The target is shikimate kinase from Hyphomicrobiales.

Target sequence: MHVVLVGMMASGKSSIGKVLSKTMNIPFLDIDKEIEFHEKRSIKSIFENSGERYFRKLESKIIIENLKEKKSTVIALGGGAFLNAAVRKNVNEKSISVWLDVNIESIITRVKKNQNRPLVEKKSDEEIKKIYEKRLKYYEMSKIHIDCNKKTKTECAEEIIFKLKNTGINENN

Starting minibinder sequence: ESEKEEWRRFLERMLRYLRERGASEETIAILESYMDALDDGTLAFDSDTLSDIIDLFFMIAEALE

Backbone model:
Amino acid sequence: MHVVLVGMMASGKSSIGKVLSKTMNIPFLDIDKEIEFHEKRSIKSIFENSGERYFRKLESKIIIENLKEKKSTVIALGGGAFLNAAVRKNVNEKSISVWLDVNIESIITRVKKNQNRPLVEKKSDEEIKKIYEKRLKYYEMSKIHIDCNKKTKTECAEEIIFKLKNTGINENN
Amino acid sequence: ESEKEEWRRFLERMLRYLRERGASEETIAILESYMDALDDGTLAFDSDTLSDIIDLFFMIAEALE
């Protein structure tokens, strides 16, 4: 059974996913890296030469194909991939979806710190917050919800494992 | 440099796409801040940064529908 991490950008999907992968002793898959491997070109090149619609279709295809693999894997999705109905259906049928819940204010703070930008327009933050709120209904369709606010990546990974064991959702062995 | 130019074309394409679809300057400002970071040399050229930009782009693009 796969474990699929979903959530907004900067929610820690990759970093928490790597910790979870090591602790559970199963592989970790970053979908964006898998896309580049499959296409033998960078994602930036895919956008430039094939476009945004092509990338989105390719992303969906690669996620669904990897969910068919028998070997249990920790998979980190791009933040928007779970909004696609076919992706969400396959994830919830073939894996245990885990939403890494970080509030939008914290996400915005993390993004701005990563950019090292001192000037912030509060009005643009409010518009991004509204967009984020429209996404919440899709993340709520995840099987497991983890509050990752004020927790380390290790603490989040430990809570995921705890909930996997205690919810009656069986790990494939 | 070649990688900086590749990132510039990538960001310019995304900003153009969103503006053409009617995104307000307020909505795209956080994505534009990645361009500012590129220009002043503070943008990390790594997969986490790329994934964050892609996610933000599609978040905005899908909200415009």

Every structure and outcome here is a computer prediction, and none comes from a laboratory measurement.

Does E6D+F10Y improve or worsen predicted binding? In the starting binder's first helix, E6 hydrogen-bonds to target S42 and rests against K44, while binder F10 lies against target K44 and F47.

It greatly worsens predicted binding, and the variant cannot be placed reliably on the target. Aspartate may be too short to reach target S42, or the tyrosine hydroxyl may crowd the interface. The starting sequence remains the working design, which changes only when a variant outperforms it.

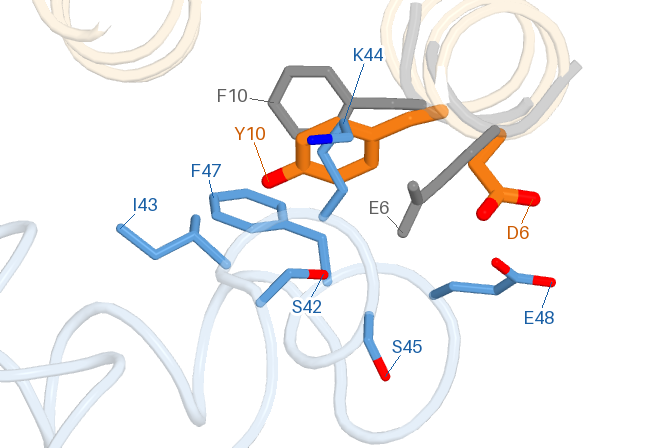
E6D+F10Y laid onto the earlier pose near target S42, K44 and F47, with old side chains in gray, new ones in orange and target residues in blue. Only one of the repeated predictions is pictured each time, with dashes for its possible hydrogen bonds; the text counts only contacts that most of the models share.

How does D48L+M59L compare with the working design? In the binder's third helix, D48 only grazes target S14, whereas M59 nestles among target M8, I128, I131 and R135.

It is predicted to underperform by a wide margin. No dependable binding arrangement emerges. Leucine is hydrophobic like methionine, but its shorter, branched shape may fit this pocket poorly. Removing the charge at binder position 48 could also contribute.

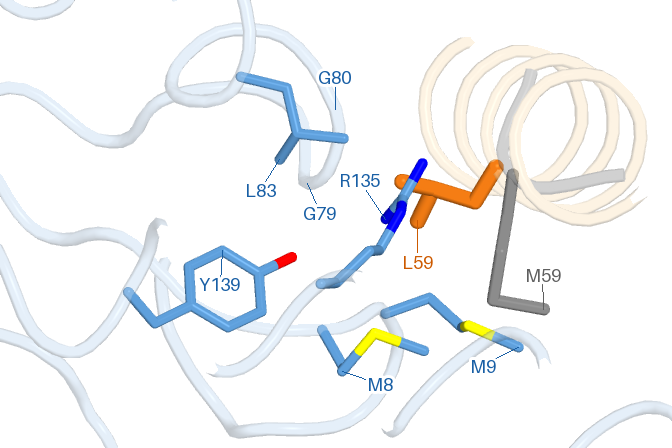
M59L laid onto the earlier pose, near target M8, M9 and R135.

Is D36E+A37Q predicted to bind more weakly than the working design, or more strongly? In the binder's second helix, D36 leans on target R117 and A37 makes faint contact with target Q115.

Probably neither, as the two are predicted to be roughly equal. Binder E36 forms a salt bridge with target R117, and Q37 brushes target N114 and Q115. The new charge pair may only just repay the cost of displacing water and restraining a longer side chain. Neither replacement is kept.

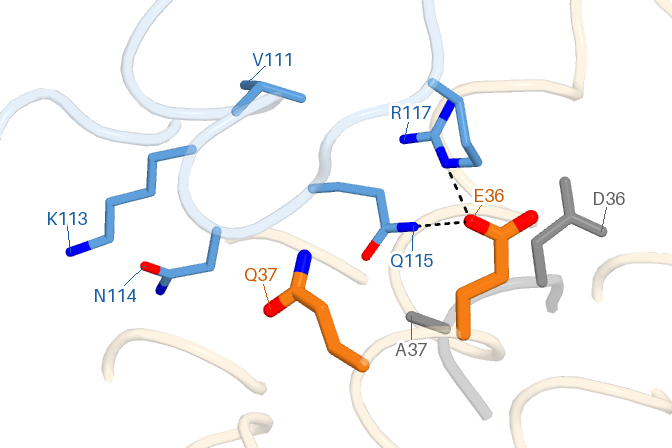
D36E+A37Q beside target N114, Q115 and R117.

Is D48H+M59D expected to bind less well than the working design? Binder D48 sits at the fringe of the interface by target S14, and M59 fills the space by target M8, I128, I131 and R135.

Yes, far less well in the prediction, which gives no trustworthy pose. Burying a short, charged aspartate among mostly hydrophobic residues is likely to be costly. However, both variants that replace binder M59 also replace D48, so the effects cannot be separated.

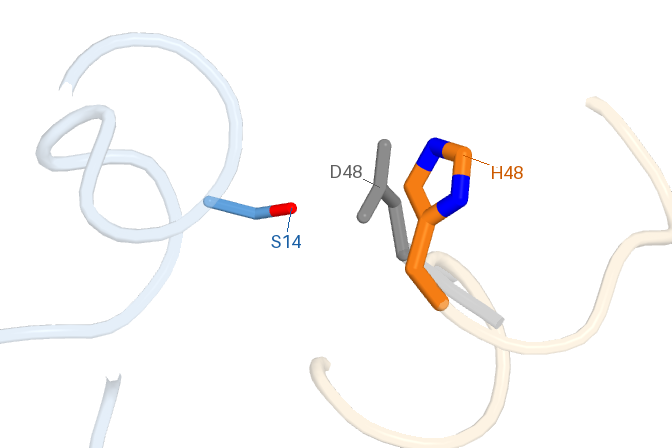
D48H laid onto the earlier pose, next to target S14.

Is computed binding diminished in the D52T+F57L variant? In the third helix, binder D52 touches target M9 and hydrogen-bonds to the backbone of A10, while binder F57 meets target F47 and E52.

Yes, predicted binding is sharply diminished, and the binder's placement becomes uncertain. Threonine may fail to reproduce the carboxylate's hydrogen bond, and leucine offers less surface than phenylalanine to the ring of target F47.

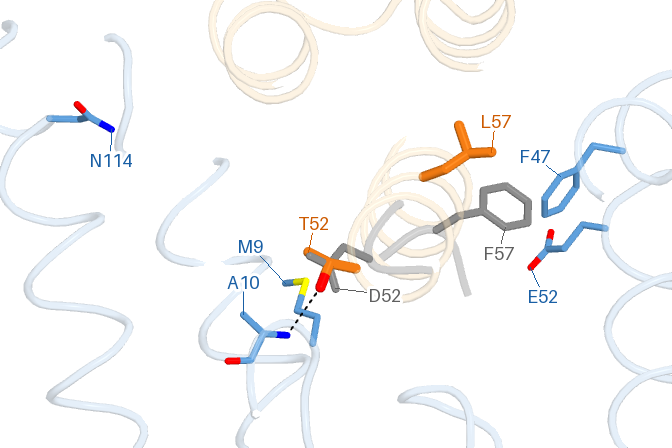
D52T+F57L with target M9, A10, F47 and E52.

Does W7Q+E62W improve or worsen modelled binding? Binder W7 lies against target K44, and E62, near the end of the binder's third helix, lightly touches target R56, L83 and R135.

It worsens modelled binding severely, leaving no reliable contacts to inspect. Glutamine may be a poor substitute for a broad ring against the lysine's hydrocarbon stem. At binder position 62, a bulky neutral group replaces an acid near two target arginines, which could cost both fit and attraction.

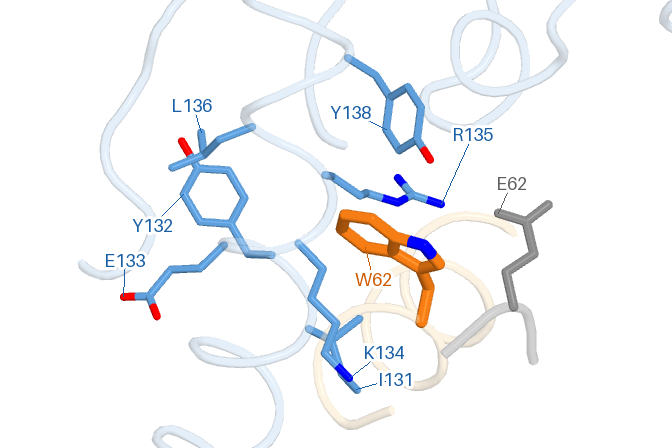
E62W laid onto the earlier pose, near target I131, R135 and Y138.

How does F10Y+L50M fare against the working design? Binder F10 covers target K44 and F47, and binder L50, in the third helix, sits against target I43.

It is predicted to fall far short, and no clear bound pose is found. F10Y now appears in two heavy losses, which suggests that this site has little tolerance for an added hydroxyl, although a second replacement accompanies it each time.

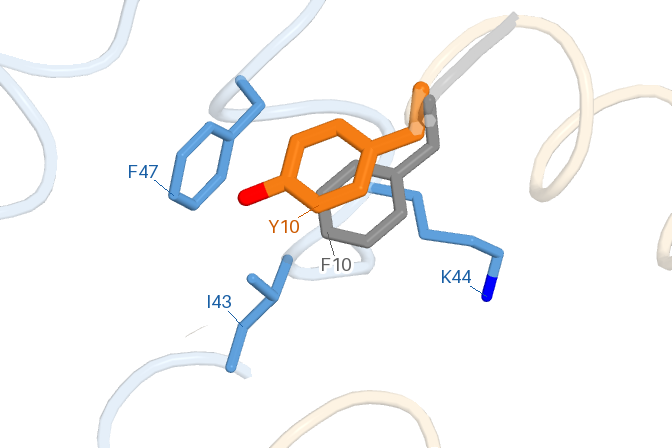
F10Y laid onto the earlier pose, beside target I43, K44 and F47.

Is R9S+L50E predicted to be a weaker or a stronger binder than the working design? Binder R9 forms a salt bridge from the first helix to target E48, and L50 makes hydrophobic contact with target I43.

It is predicted to be weaker. Binder S9 has no lasting target contact, E50 pairs with target K33, and the pose shifts. Binder E32 gains a salt bridge to target R117, and Y17 moves from target E52 to F47. Meanwhile, binder E6 loses its hydrogen bond to target S42, and M14 loses touch with target F47. The new charge pairs apparently do not make up for the contacts given up.

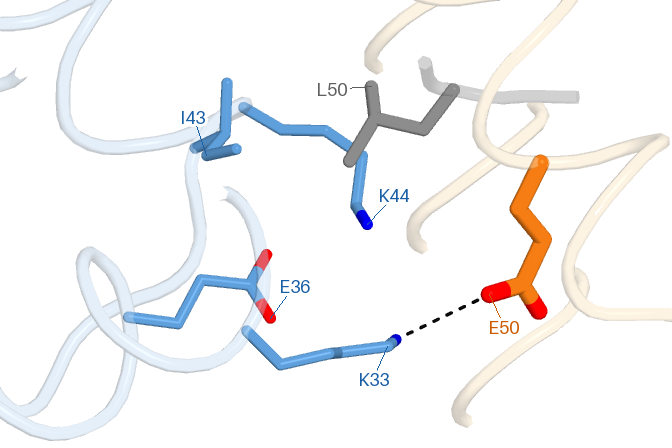
L50E among target K33, E36, I43 and K44.

Is E6Y+A37V predicted to hold the target less well than the working design does? Binder E6 hydrogen-bonds to target S42 and contacts K44, while binder A37 just reaches target Q115.

Yes, it is expected to bind much less well, and its position on the target is unresolved. Tyrosine may be unable to stand in for an acid beside the target's serine and lysine. Valine also favors helices less than alanine does, so either replacement could be responsible.

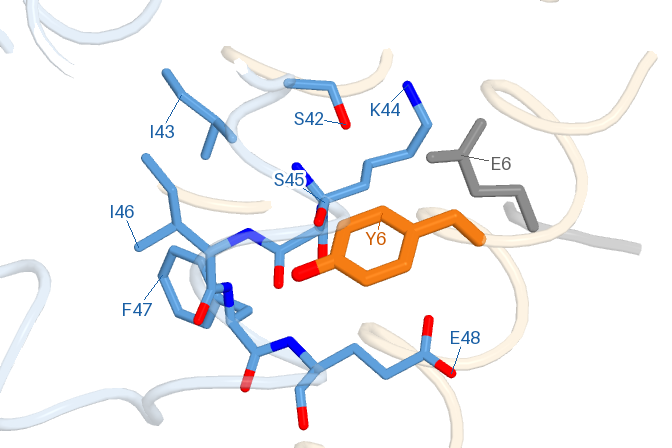
E6Y laid onto the earlier pose, near target S42, K44 and S45.

Does E26Q+D48N diminish predicted binding? Binder E26, in the second helix, rests against target K123, and D48 skims target S14.

Yes, computed binding drops steeply, with no credible pose. Both replacements turn an acid into a neutral amide of similar size, so weaker attraction to the target's basic residues is a possible cause. The modest original contacts do not explain so large a loss.

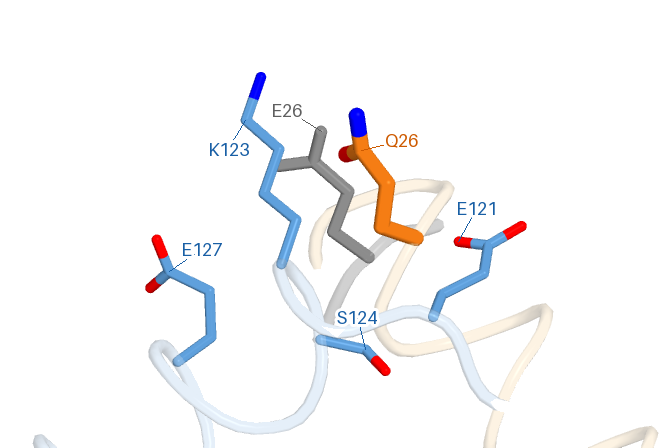
E26Q laid onto the earlier pose, near target E121, K123 and S124.

Does F10M+L56I help or harm predicted binding? Binder F10 contacts target K44 and F47, while L56, in the third helix, has only marginal contact with target M9 and I128.

It harms predicted binding. Binder M10 keeps the contact with target K44 but not F47, and I56 settles against target M9. A flexible methionine may fill the site less well than a flat ring, or isoleucine, which branches close to the backbone, may suit the helix less well than leucine.

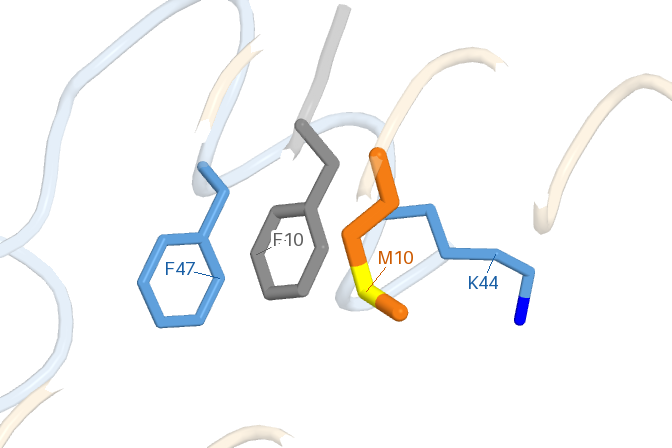
F10M beside target K44 and F47.

How does Y34H+L50F measure up to the working design? Binder Y34 reaches from the second helix to target V111 and Q115, and L50 adjoins target I43.

It is expected to do far worse, and the complex cannot be modelled with confidence. Histidine offers less hydrophobic surface than tyrosine, and phenylalanine may fit awkwardly beside target I43. Methionine, glutamate and phenylalanine at binder position 50 all appear in losing variants, hinting that leucine's shape matters, though none is tested alone.

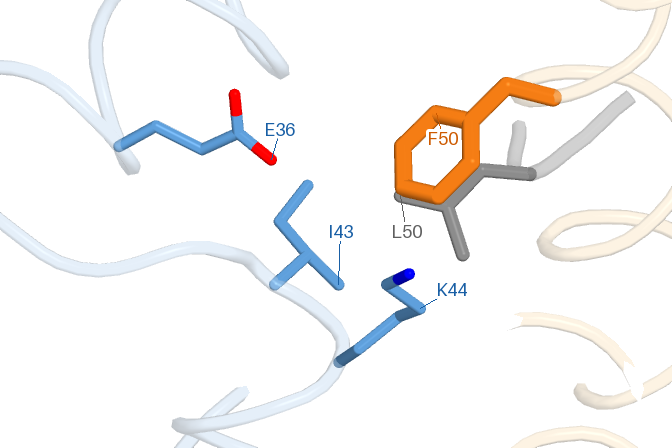
L50F near target E36, I43 and K44.

Is R13Y+Y17R predicted to bind more weakly or more strongly than the working design? In the first helix, binder R13 lies against target F47 and E48, hydrogen-bonds to the F47 backbone and forms a salt bridge with E52. Binder Y17 also touches target E52.

It is predicted to bind more strongly. Binder Y13 preserves the contacts with target F47 and E48, including the backbone bond, and hydrogen-bonds to E52. Binder R17 and the unchanged R21 both gain salt bridges to target E52. The exchange seems to surround that acid with more partners without sacrificing packing. Both replacements enter the working design.

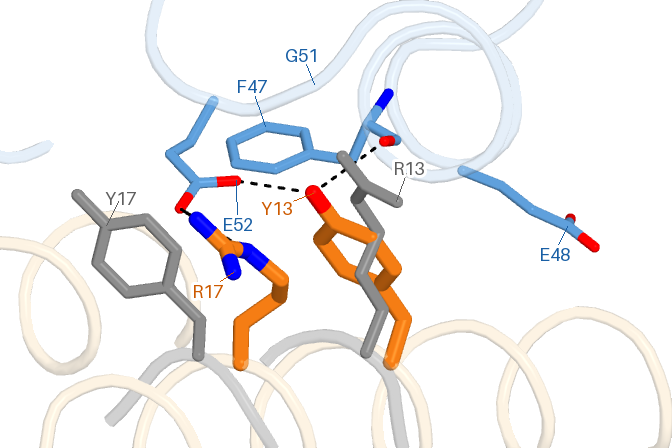
R13Y+Y17R facing target F47, E48, G51 and E52.

Is Y13I+I54D expected to bind less well than this new working design? Binder Y13 engages target F47, E48 and E52, while I54, in the third helix, presses against target F47 and F55.

Yes, it is predicted to bind far less well, with no settled pose. Isoleucine cannot supply tyrosine's side-chain hydrogen bonds, and aspartate would put a charge against two aromatic rings. Either could plausibly disrupt this patch.

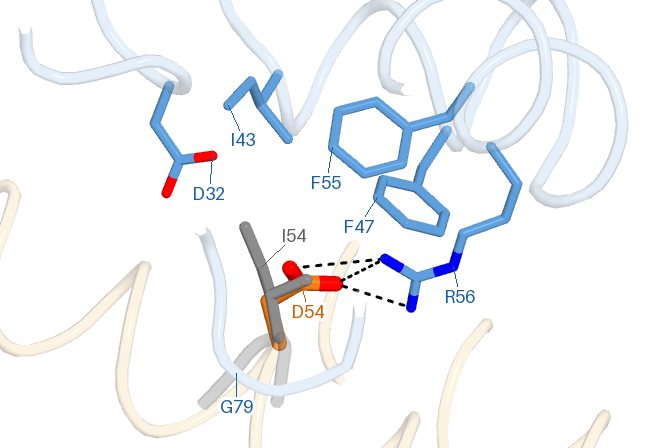
I54D laid onto the earlier pose, near target I43, F47 and F55.

Is computed binding reduced by D55N+F58Y? In the third helix, binder D55 hydrogen-bonds to the target's M9 backbone, touches G79 and pairs with R135. Binder F58 sits among target F47, E52, F55 and R56.

No, predicted binding is about the same. Binder N55 gives up the salt bridge and bonds to the target's G7 backbone instead of M9, while binder Y58 keeps its neighbors and adds a hydrogen bond to the target's E52 backbone. Elsewhere, binder S33, D36 and D48 gain polar contacts, and M59 loses target M8. Gains and losses may cancel, and the variant is set aside.

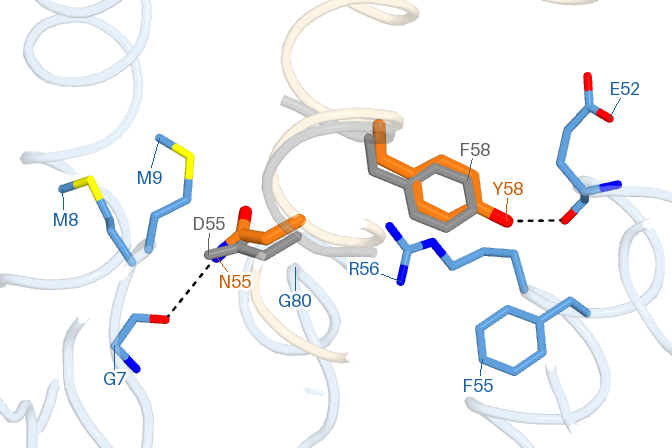
D55N+F58Y with target G7, M9, E52, F55 and R56.

Does E26D+S33K improve or worsen predicted binding? In the second helix, binder E26 contacts target K123, and S33 only brushes target Q115.

Neither, as it looks neutral in the prediction. The shorter binder D26 merely grazes target E121, K123 and S124, while binder K33 lies against target Q115. Closer contact at one site may offset looser contact at the other. The working design is unchanged.

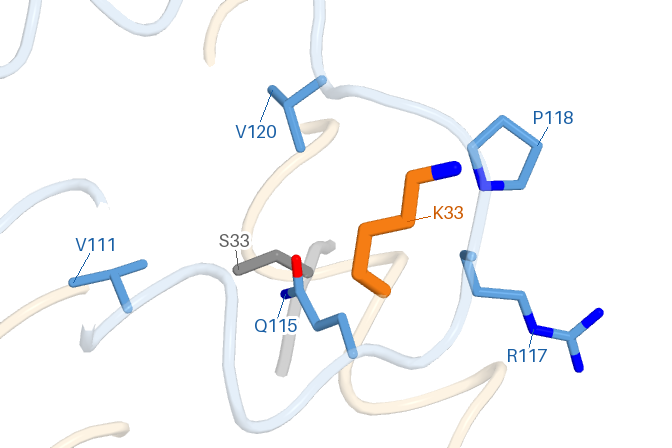
S33K near target V111, Q115 and R117.

How does T27L+S33N compare with the working design? Both binder positions are in the second helix, where T27 scarcely reaches target E127 and S33 has a glancing contact with target Q115.

It is predicted to outperform the working design, and both replacements are kept. Binder L27 rests against target E127, while N33 contacts target N114 and Q115 and hydrogen-bonds to the latter. Binder D36 and D52 gain salt bridges to target R117 and R110, respectively, and L56 meets target V111, though D52 loses its bond to the target's A10 backbone. The larger side chains may together seat this helix more snugly.

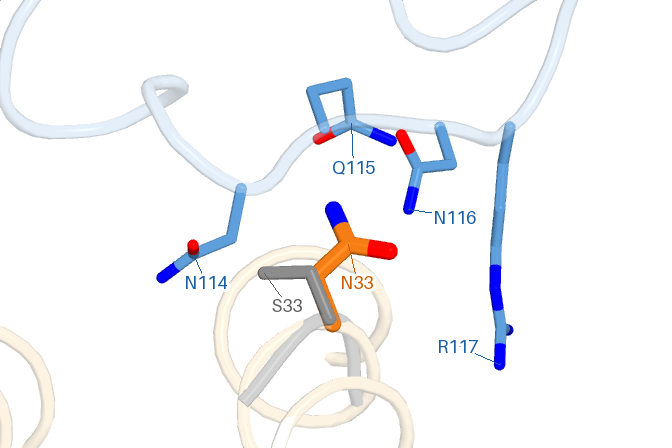
S33N with the old binder laid onto the new pose, beside target N114, Q115 and R117.

Is F10M+L56I expected to weaken or strengthen binding in this updated working design? Binder F10 still lies against target K44 and F47, and L56 now contacts target M9 and V111.

It is expected to weaken it, so the variant is dropped. This time binder M10 retains both neighbors, while I56 keeps only target M9. Binder Y13 and F57 gain contacts with target G51 and F47, respectively, but D52 loses its salt bridge to target R110 and M59 loses target M8. Since this pair fares worse whether or not M10 reaches target F47, side-chain shape at either position is a likelier cause than that one contact.

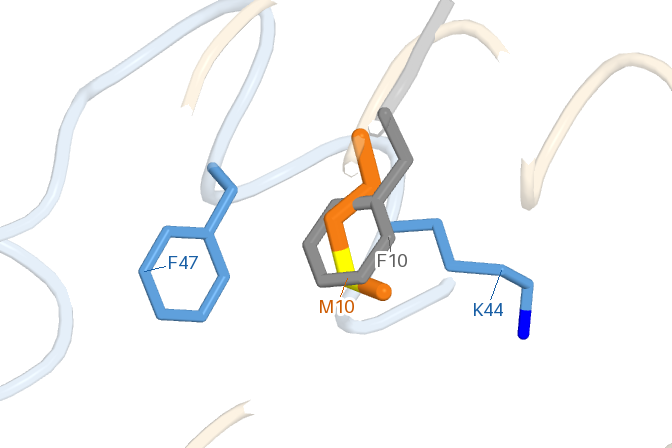
F10M next to target K44 and F47.

The best design overall carries R13Y+Y17R+T27L+S33N. It has a confidently modelled interface and is predicted to bind far better than the starting binder.

Final sequence: ESEKEEWRRFLEYMLRRLRERGASEELIAILENYMDALDDGTLAFDSDTLSDIIDLFFMIAEALE

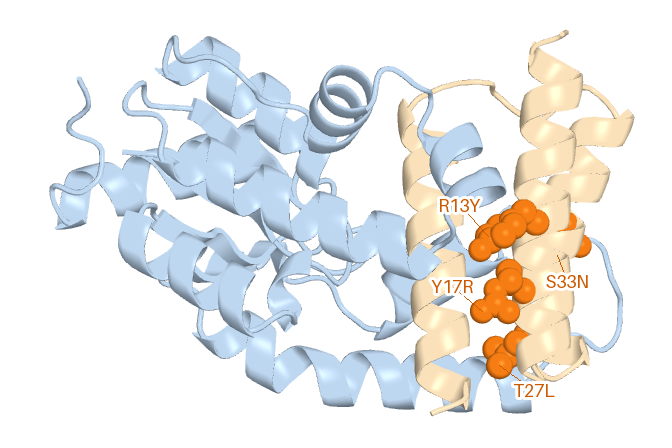
The whole final complex, with the target in pale blue, the binder in pale orange and the side chains that differ from the start as orange spheres.

The predictions favor a binder that covers target F47 and its neighbors I43, K44 and F55 with well-fitted hydrophobic side chains. These are aromatic rings at binder positions 7, 10, 57 and 58, together with M14, L50 and I54. Position 58 appears to accept tyrosine too, at least alongside D55N. A second hydrophobic patch, around target M8, M9, V111 and I131, is met by binder I30, L56, M59 and A63.

Around these patches, the predictions favor matched polar partners. Tyrosine at binder position 13 and arginines at 17 and 21 surround target E52, and binder R9 pairs with target E48. Acids at binder positions 6, 26, 36 and 52 face target K44, K123, R117 and R110, respectively. Leucine at binder position 27 and asparagine at 33, introduced together, turn faint contacts into closer ones.

Because the replacements come in pairs, lessons about single positions remain inferences. The predictions argue against putting charges into the hydrophobic patches, reshaping binder F10, L50 or M59, and stripping acids from the rim, even lightly engaged ones such as binder D48. An added salt bridge does not guarantee better predicted binding, and the favored variants add contacts while leaving the hydrophobic core of the interface largely intact.